The starting design is a 68-residue minibinder, modelled lying against a sheet of its target, oxidation resistance protein 1 from Otomorpha, or possibly one domain of that protein.

Target: MADHDCCTLVIIRDNHEQVFGAFCTAPLKISSLYYGTGQSFLYSFAPHLEVYKWTFTNSYFIKGSKEYLAFGGGGGHFGLWLCGDLNRGRSQKCETFNNDLLSFTEDFFIDAVEVWALV

Starting design: MVFSLFLLFLAPASYDGGDVARVGESYIADNYVYIYMRDDGDYRYIEIEFRDENGNILLREKVRVPRR

Predicted starting complex, target first:
Amino acid sequence: MADHDCCTLVIIRDNHEQVFGAFCTAPLKISSLYYGTGQSFLYSFAPHLEVYKWTFTNSYFIKGSKEYLAFGGGGGHFGLWLCGDLNRGRSQKCETFNNDLLSFTEDFFIDAVEVWALV
Amino acid sequence: MVFSLFLLFLAPASYDGGDVARVGESYIADNYVYIYMRDDGDYRYIEIEFRDENGNILLREKVRVPRR
Repeated sequence: MADHDCCTLVIIRDNHEQVFGAFCTAPLKISSLYYGTGQSFLYSFAPHLEVYKWTFTNSYFIKGSKEYLAFGGGGGHFGLWLCGDLNRGRSQKCETFNNDLLSFTEDFFIDAVEVWALV
Repeated sequence: MVFSLFLLFLAPASYDGGDVARVGESYIADNYVYIYMRDDGDYRYIEIEFRDENGNILLREKVRVPRR
């Protein structure tokens, strides 16, 4: 079996018509531990394009379970949090990326999600 | 209310030593996000290009990842 690592690009449009997401240097998976590398980043077009890169303060890049998928961590906050059924999400400033909120509001409903596996 | 989910796979058009080539563009980001890739046998090169509503390139994030 010839399995290769892939990178993942997540693109979200929410109920405010805002576009934002994450780039991850790993395939998305369920893991009780954080995974990915510091080449991962968050981005948002709200209100202007911002890319939030690794702050080097921790290694909390990606974490996922049946209940949620999260990007960025520290201090009890996730940079981007997606409910497991992908109907809603949340964004908070996290230590990993020192991001602003990725959408207009901290909590949002998801209108559409694109997940690209970059092989 | 029903949300849309798209699961999509992209790979380089070829495994040569040329420049990155566009392999995809976001459907839901409508002209705002483009994906370019190249593979030289040792590294995977990925570029995520962000544009404004007028088509001007705001930023192209470049990432190099070992193939294995």

The binder's first strand runs along the target's edge strand, from D111 to V119, and binder residues S4, F6, L8 and L10 pair with it through backbone hydrogen bonds. The binder's other strands cover a largely hydrophobic face that includes the target's L9, F23, F45 and L118. Every structure and outcome here is computed, and none has been measured.

We begin with I28S+I48R+V63I. Binder I28 nestles among the target's I11 to R13 and A112 to E114, I48 rests on target L9 and F23, and V63 meets target F23 and Q39. The variant scores far below the starting design. No reliable placement emerges, so there are no new contacts to inspect. Burying arginine's charge in a greasy patch is a plausible cause, but any of the three mutations could contribute.

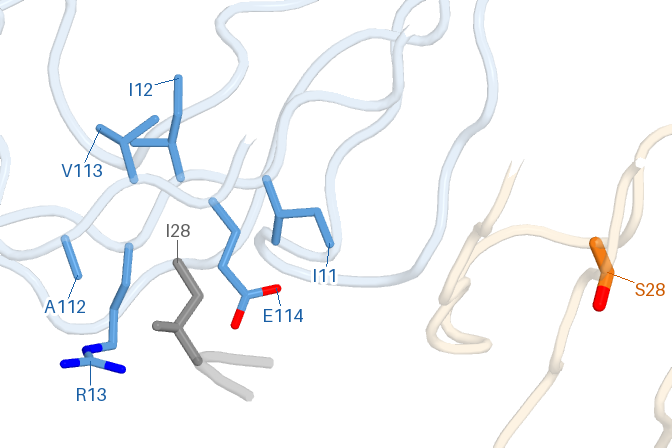
I28S, overlaid on the earlier pose near target I11, R13 and E114, with the old side chain gray, the new one orange and target residues blue. Here and below, any dashes link polar atoms that lie close in one sampled model; only those that persist from model to model count as bonds in the text.

Next comes F3N+L8M+L58V. Binder F3 leans on target L86 and N87, L8 pairs with the edge strand beside target W116, and L58 touches target L49. This scores below the starting design. Methionine and valine keep their predecessors' contacts, while asparagine only grazes target D111, and binder I28 loses some of its hold. Giving up the aromatic cover over target L86 may be the cost, though it isn't tested alone.

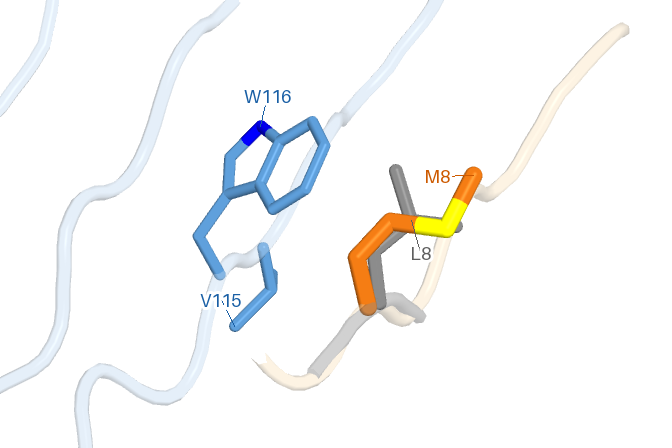
L8M beside the target's V115 and W116.

M1P changes the binder's first residue, which has no lasting contact with the target. The result is about level with the starting design, which stays the current lead. Proline reaches target N87 and I110, while binder R44 loses its hydrogen bond to target D5. Small gains and losses at the margins may simply cancel.

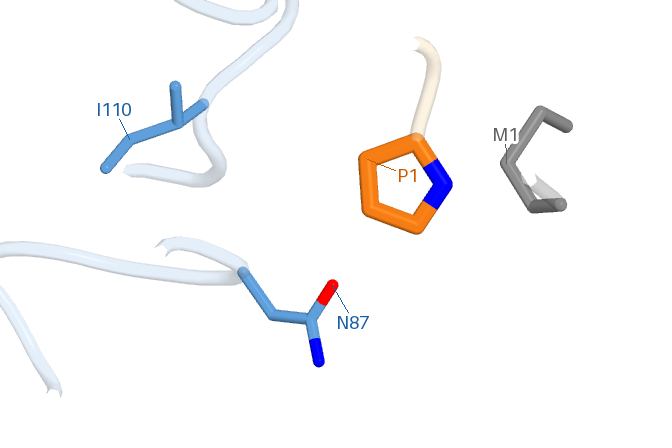
M1P with target N87 and I110, the old binder overlaid on the new pose.

Now consider L5Y+L10E+E61D. Binder L5 touches target L86 and V113, L10 pairs with the edge strand and lies against target W116 and L118, and E61 sits by target F41, forming a salt bridge to target K53. The combination lands far below the lead. Tyrosine turns up farther along, at target V115 and A117, and glutamate hardly reaches target V119. Aspartate keeps the salt bridge but loses the contact with target F41. Disturbed strand pairing seems a likely reason, with the blame unassigned.

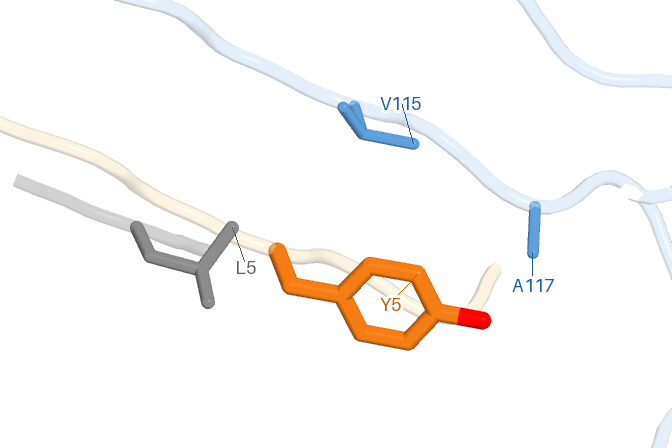
L5Y near target V115 and A117, with the old binder superimposed on the new pose.

The next round is S4R+F6L+I28H. Binder S4 pairs with target D111 and V113, F6 pairs with target V113 and V115, and I28 lies against the target's R13 and E114 and their neighbours. This variant scores above the starting design and becomes the current lead. Arginine hydrogen-bonds to the backbone of target D85, and leucine rests on target L86 and V113. Histidine hydrogen-bonds to target R13 and E114 and touches V19, so a polar ring plausibly suits that partly charged spot. The first strand also changes register, meaning which residues face which: binder L5, L7 and A11 now take up pairing positions. The credit belongs to the three mutations together.

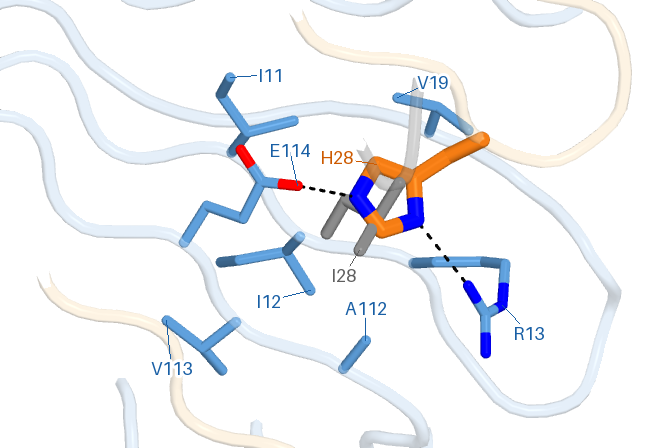
I28H among the target's I11, R13, V19 and E114.

On that background we try M1P+L6Y+L7H. Binder M1 has no settled partner, L6 touches target L86 and V113, and L7 pairs with target V113 and V115. The score falls far below the lead. The pose moves: proline meets target N87, tyrosine pairs with target V115 and A117, and histidine just brushes target A117 and V119. The new side chains may fit poorly in the lead's register.

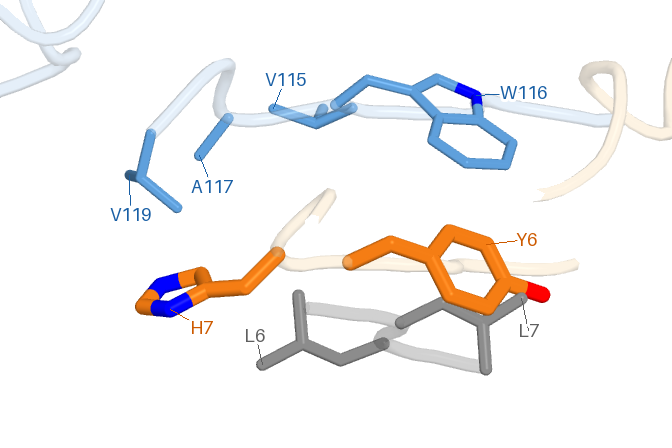
L6Y and L7H along target V115, W116, A117 and V119, with the old binder placed on the new pose.

L10P replaces a binder leucine that touches target V119. It makes little difference to the score, and the lead stays. Proline keeps only a faint contact there, and binder V2 replaces L5 in pairing with target D111. Proline cannot donate a backbone hydrogen bond, but position 10 isn't pairing in this lead, which may explain the tolerance.

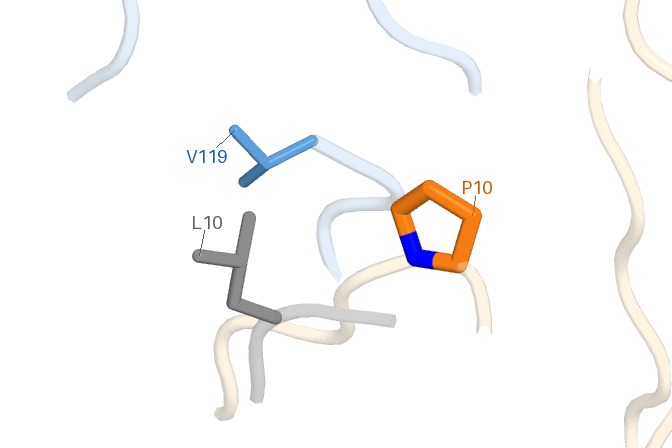
L10P by target V119, the old binder overlaid on the new pose.

With F50M, we turn to a binder ring that sits against target Y43, F45 and L49. This one scores far below the lead. Methionine reaches the same three residues, yet the first strand slips and binder R4 comes close to the like-charged target R13. A flat, rigid ring may anchor the binder in this aromatic patch better than a flexible chain does.

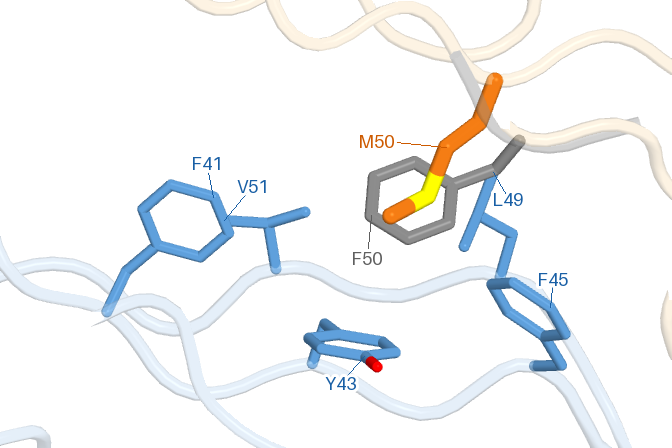
F50M amid the target's F41, Y43, F45, L49 and V51.

Then comes M1P+L7H+L8A. Binder M1 is free of steady contacts, L7 pairs with the edge strand beside target E114, and L8 rests on target V115. Together they score far below the lead. The binder shifts, proline finds no partner, histidine skims target V115, and alanine skims target V115 and W116. Weakened strand pairing is the likely problem, though this round cannot say which mutation causes it.

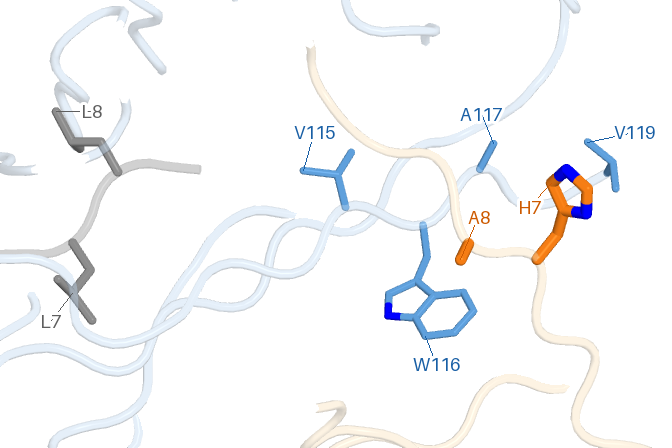
L7H and L8A near target V115, W116, A117 and V119, with the old binder superimposed on the new pose.

A11K alters the binder alanine that tucks against target W116 and pairs with target A117 and V119. The outcome is far below the lead. Lysine holds no stable contact, and binder L5 loses its pairing at the strand's other end. A long, charged side chain appears ill suited to the slot beside that tryptophan.

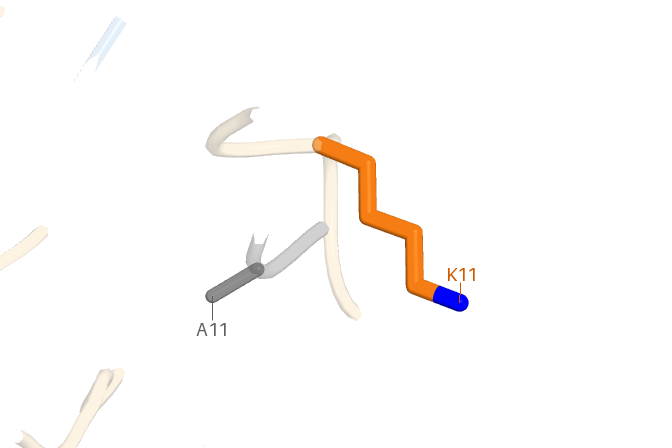
A11K, with the old binder overlaid on the new pose and no target residue near enough to draw.

Now L8A comes alone, shortening the binder leucine that rests on target V115. It scores above the lead and takes its place. Alanine now lies against target W116 and pairs with target A117 and V119, exactly the job binder A11 had. The strand has slid by three residues, so binder V2 pairs with target D111 and M1 reaches target L86 and I110. A small side chain probably fits this slot well and so favors the new register.

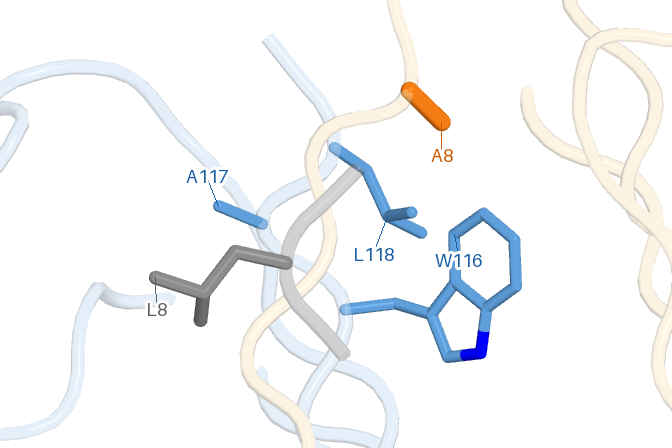
L8A beside target W116, A117 and L118, with the old binder placed on the new pose.

We follow with L7H, at a binder leucine that now touches target V119. Against the new lead, it scores far below. Histidine pairs with target V115, the pose moves, and binder M1 and V2 lose contacts at the strand's start. All the variants carrying this histidine shift and fare badly, which suggests that a hydrophobic residue here helps keep the strand aligned.

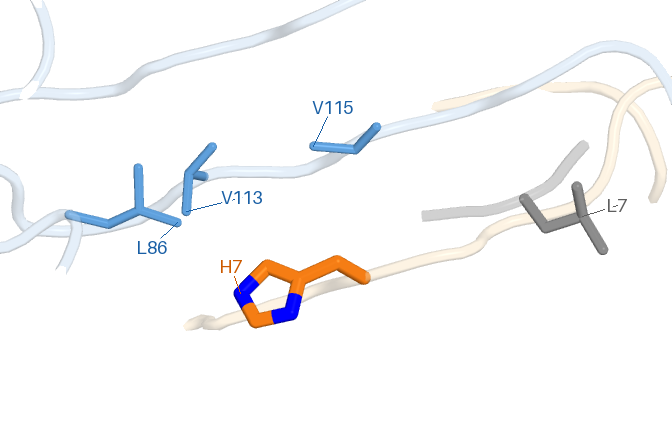
L7H near target L86, V113 and V115, the old binder overlaid on the new pose.

Take E25R+S26T+R64K. Binder E25 grazes target W116, S26 hydrogen-bonds to target E114, and the backbone of R64 hydrogen-bonds to target Q39. The trio comes in far below the lead. Arginine gains a salt bridge to target E114 and lysine keeps the backbone bond, but threonine loses touch, the pose shifts, and binder V2's pairing breaks. The new salt bridge apparently cannot make up for these losses.

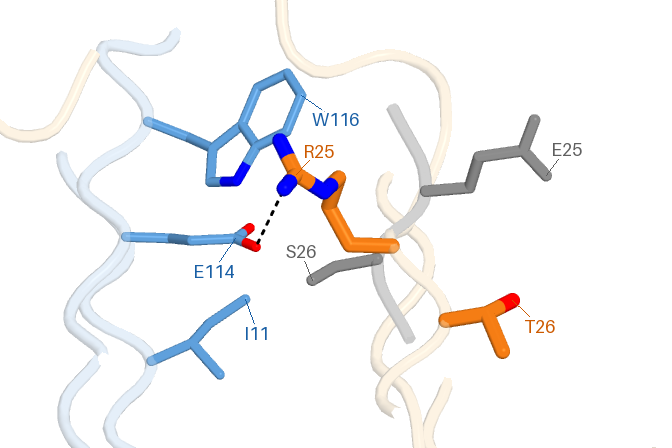
S26T and E25R with the target's I11, E114 and W116.

E25V changes only that binder glutamate, with its slight contact to target W116. It scores far below the lead. Valine finds no steady partner, and the first strand slips, with binder R4 replacing V2 opposite target D111. The glutamate's own contacts don't explain so large an effect.

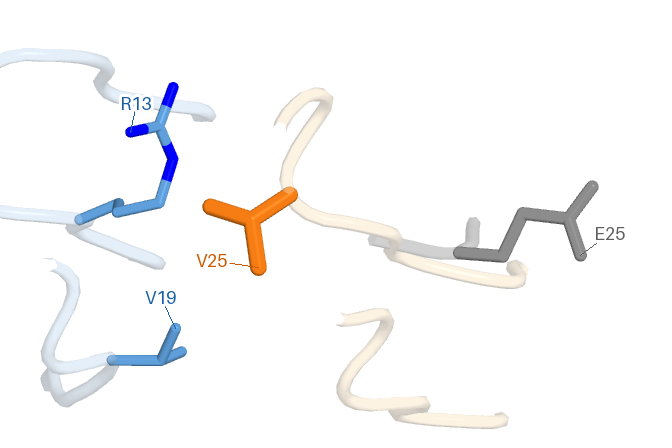
E25V near target R13 and V19, with the old binder superimposed on the new pose.

In H28Q, the binder's histidine starts out against target R13, V19 and E114, with a hydrogen bond to the last of these. The mutation scores below the lead. Glutamine retains none of those contacts and merely brushes target W116. Since it too can hydrogen-bond, the ring's shape probably matters as well as its polarity.

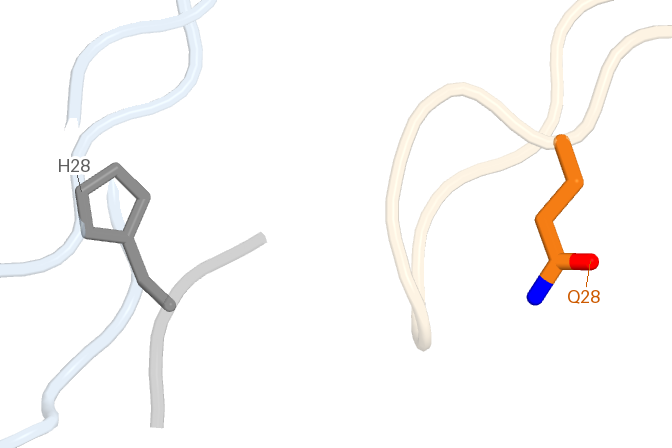
H28Q, with the old binder overlaid on the new pose and no target residue within drawing range.

We come to N31F+M37W+V63L. Binder N31 touches target F45, M37 touches target L118, and V63 sits by target F23 and Q39. This variant scores far below the lead. The prediction cannot settle on a placement. All three side chains grow, so crowding is a reasonable guess, with no single culprit identified.

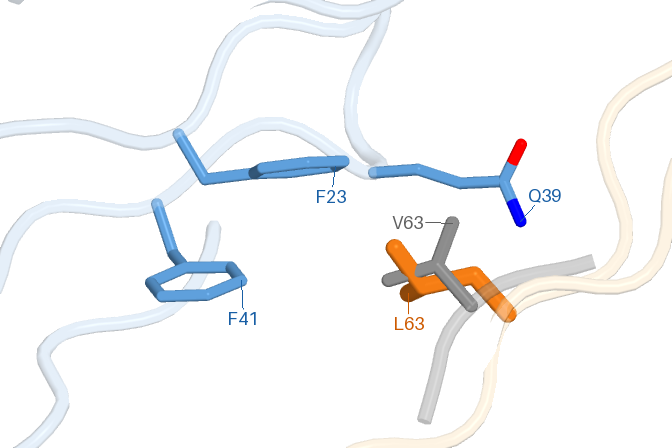
V63L by the target's F23, Q39 and F41.

The best design overall is therefore S4R+F6L+L8A+I28H, which scores far above the starting design and has a confidently predicted interface.

Final design: MVFRLLLAFLAPASYDGGDVARVGESYHADNYVYIYMRDDGDYRYIEIEFRDENGNILLREKVRVPRR

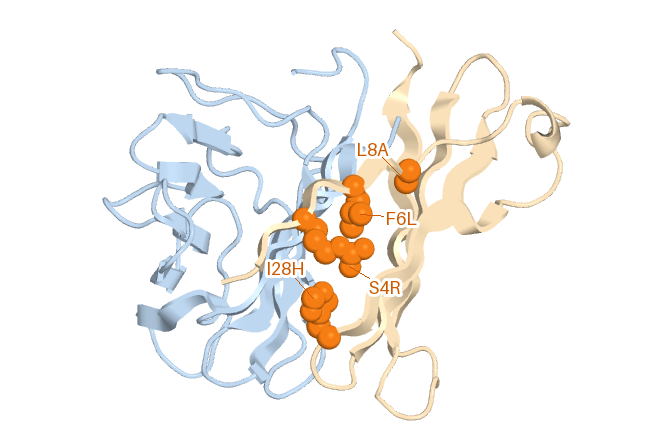
The whole final complex, with the target pale blue, the binder pale orange and side chains that differ from the start as orange spheres.

So what does this target want? The predictions favor a binder strand that pairs with the target's edge from D111 to V119, here through binder V2, R4, L6 and A8. They favor a small alanine beside target W116, and hydrophobic side chains at binder positions 3, 5 and 7 over target L86, V113, V115 and V119. Around target E114, the favored design offers polar partners: a salt bridge from binder R4 and hydrogen bonds from S26 and H28, with histidine preferred to glutamine.

On the broad face, the predictions favor binder F50's aromatic ring against target Y43, F45 and L49. Binder I35, M37, I46, I48 and V63 cover target L9, F23 and L118, and binder E61 bridges to target K53, though none of these is tested alone. The changes to avoid are histidine at binder position 7, methionine at 50, valine at 25 and a long charged residue in the slot beside target W116, and more tentatively, added charge or bulk on the hydrophobic face. Check the strand register after every mutation, because in these models even a distant change can move it.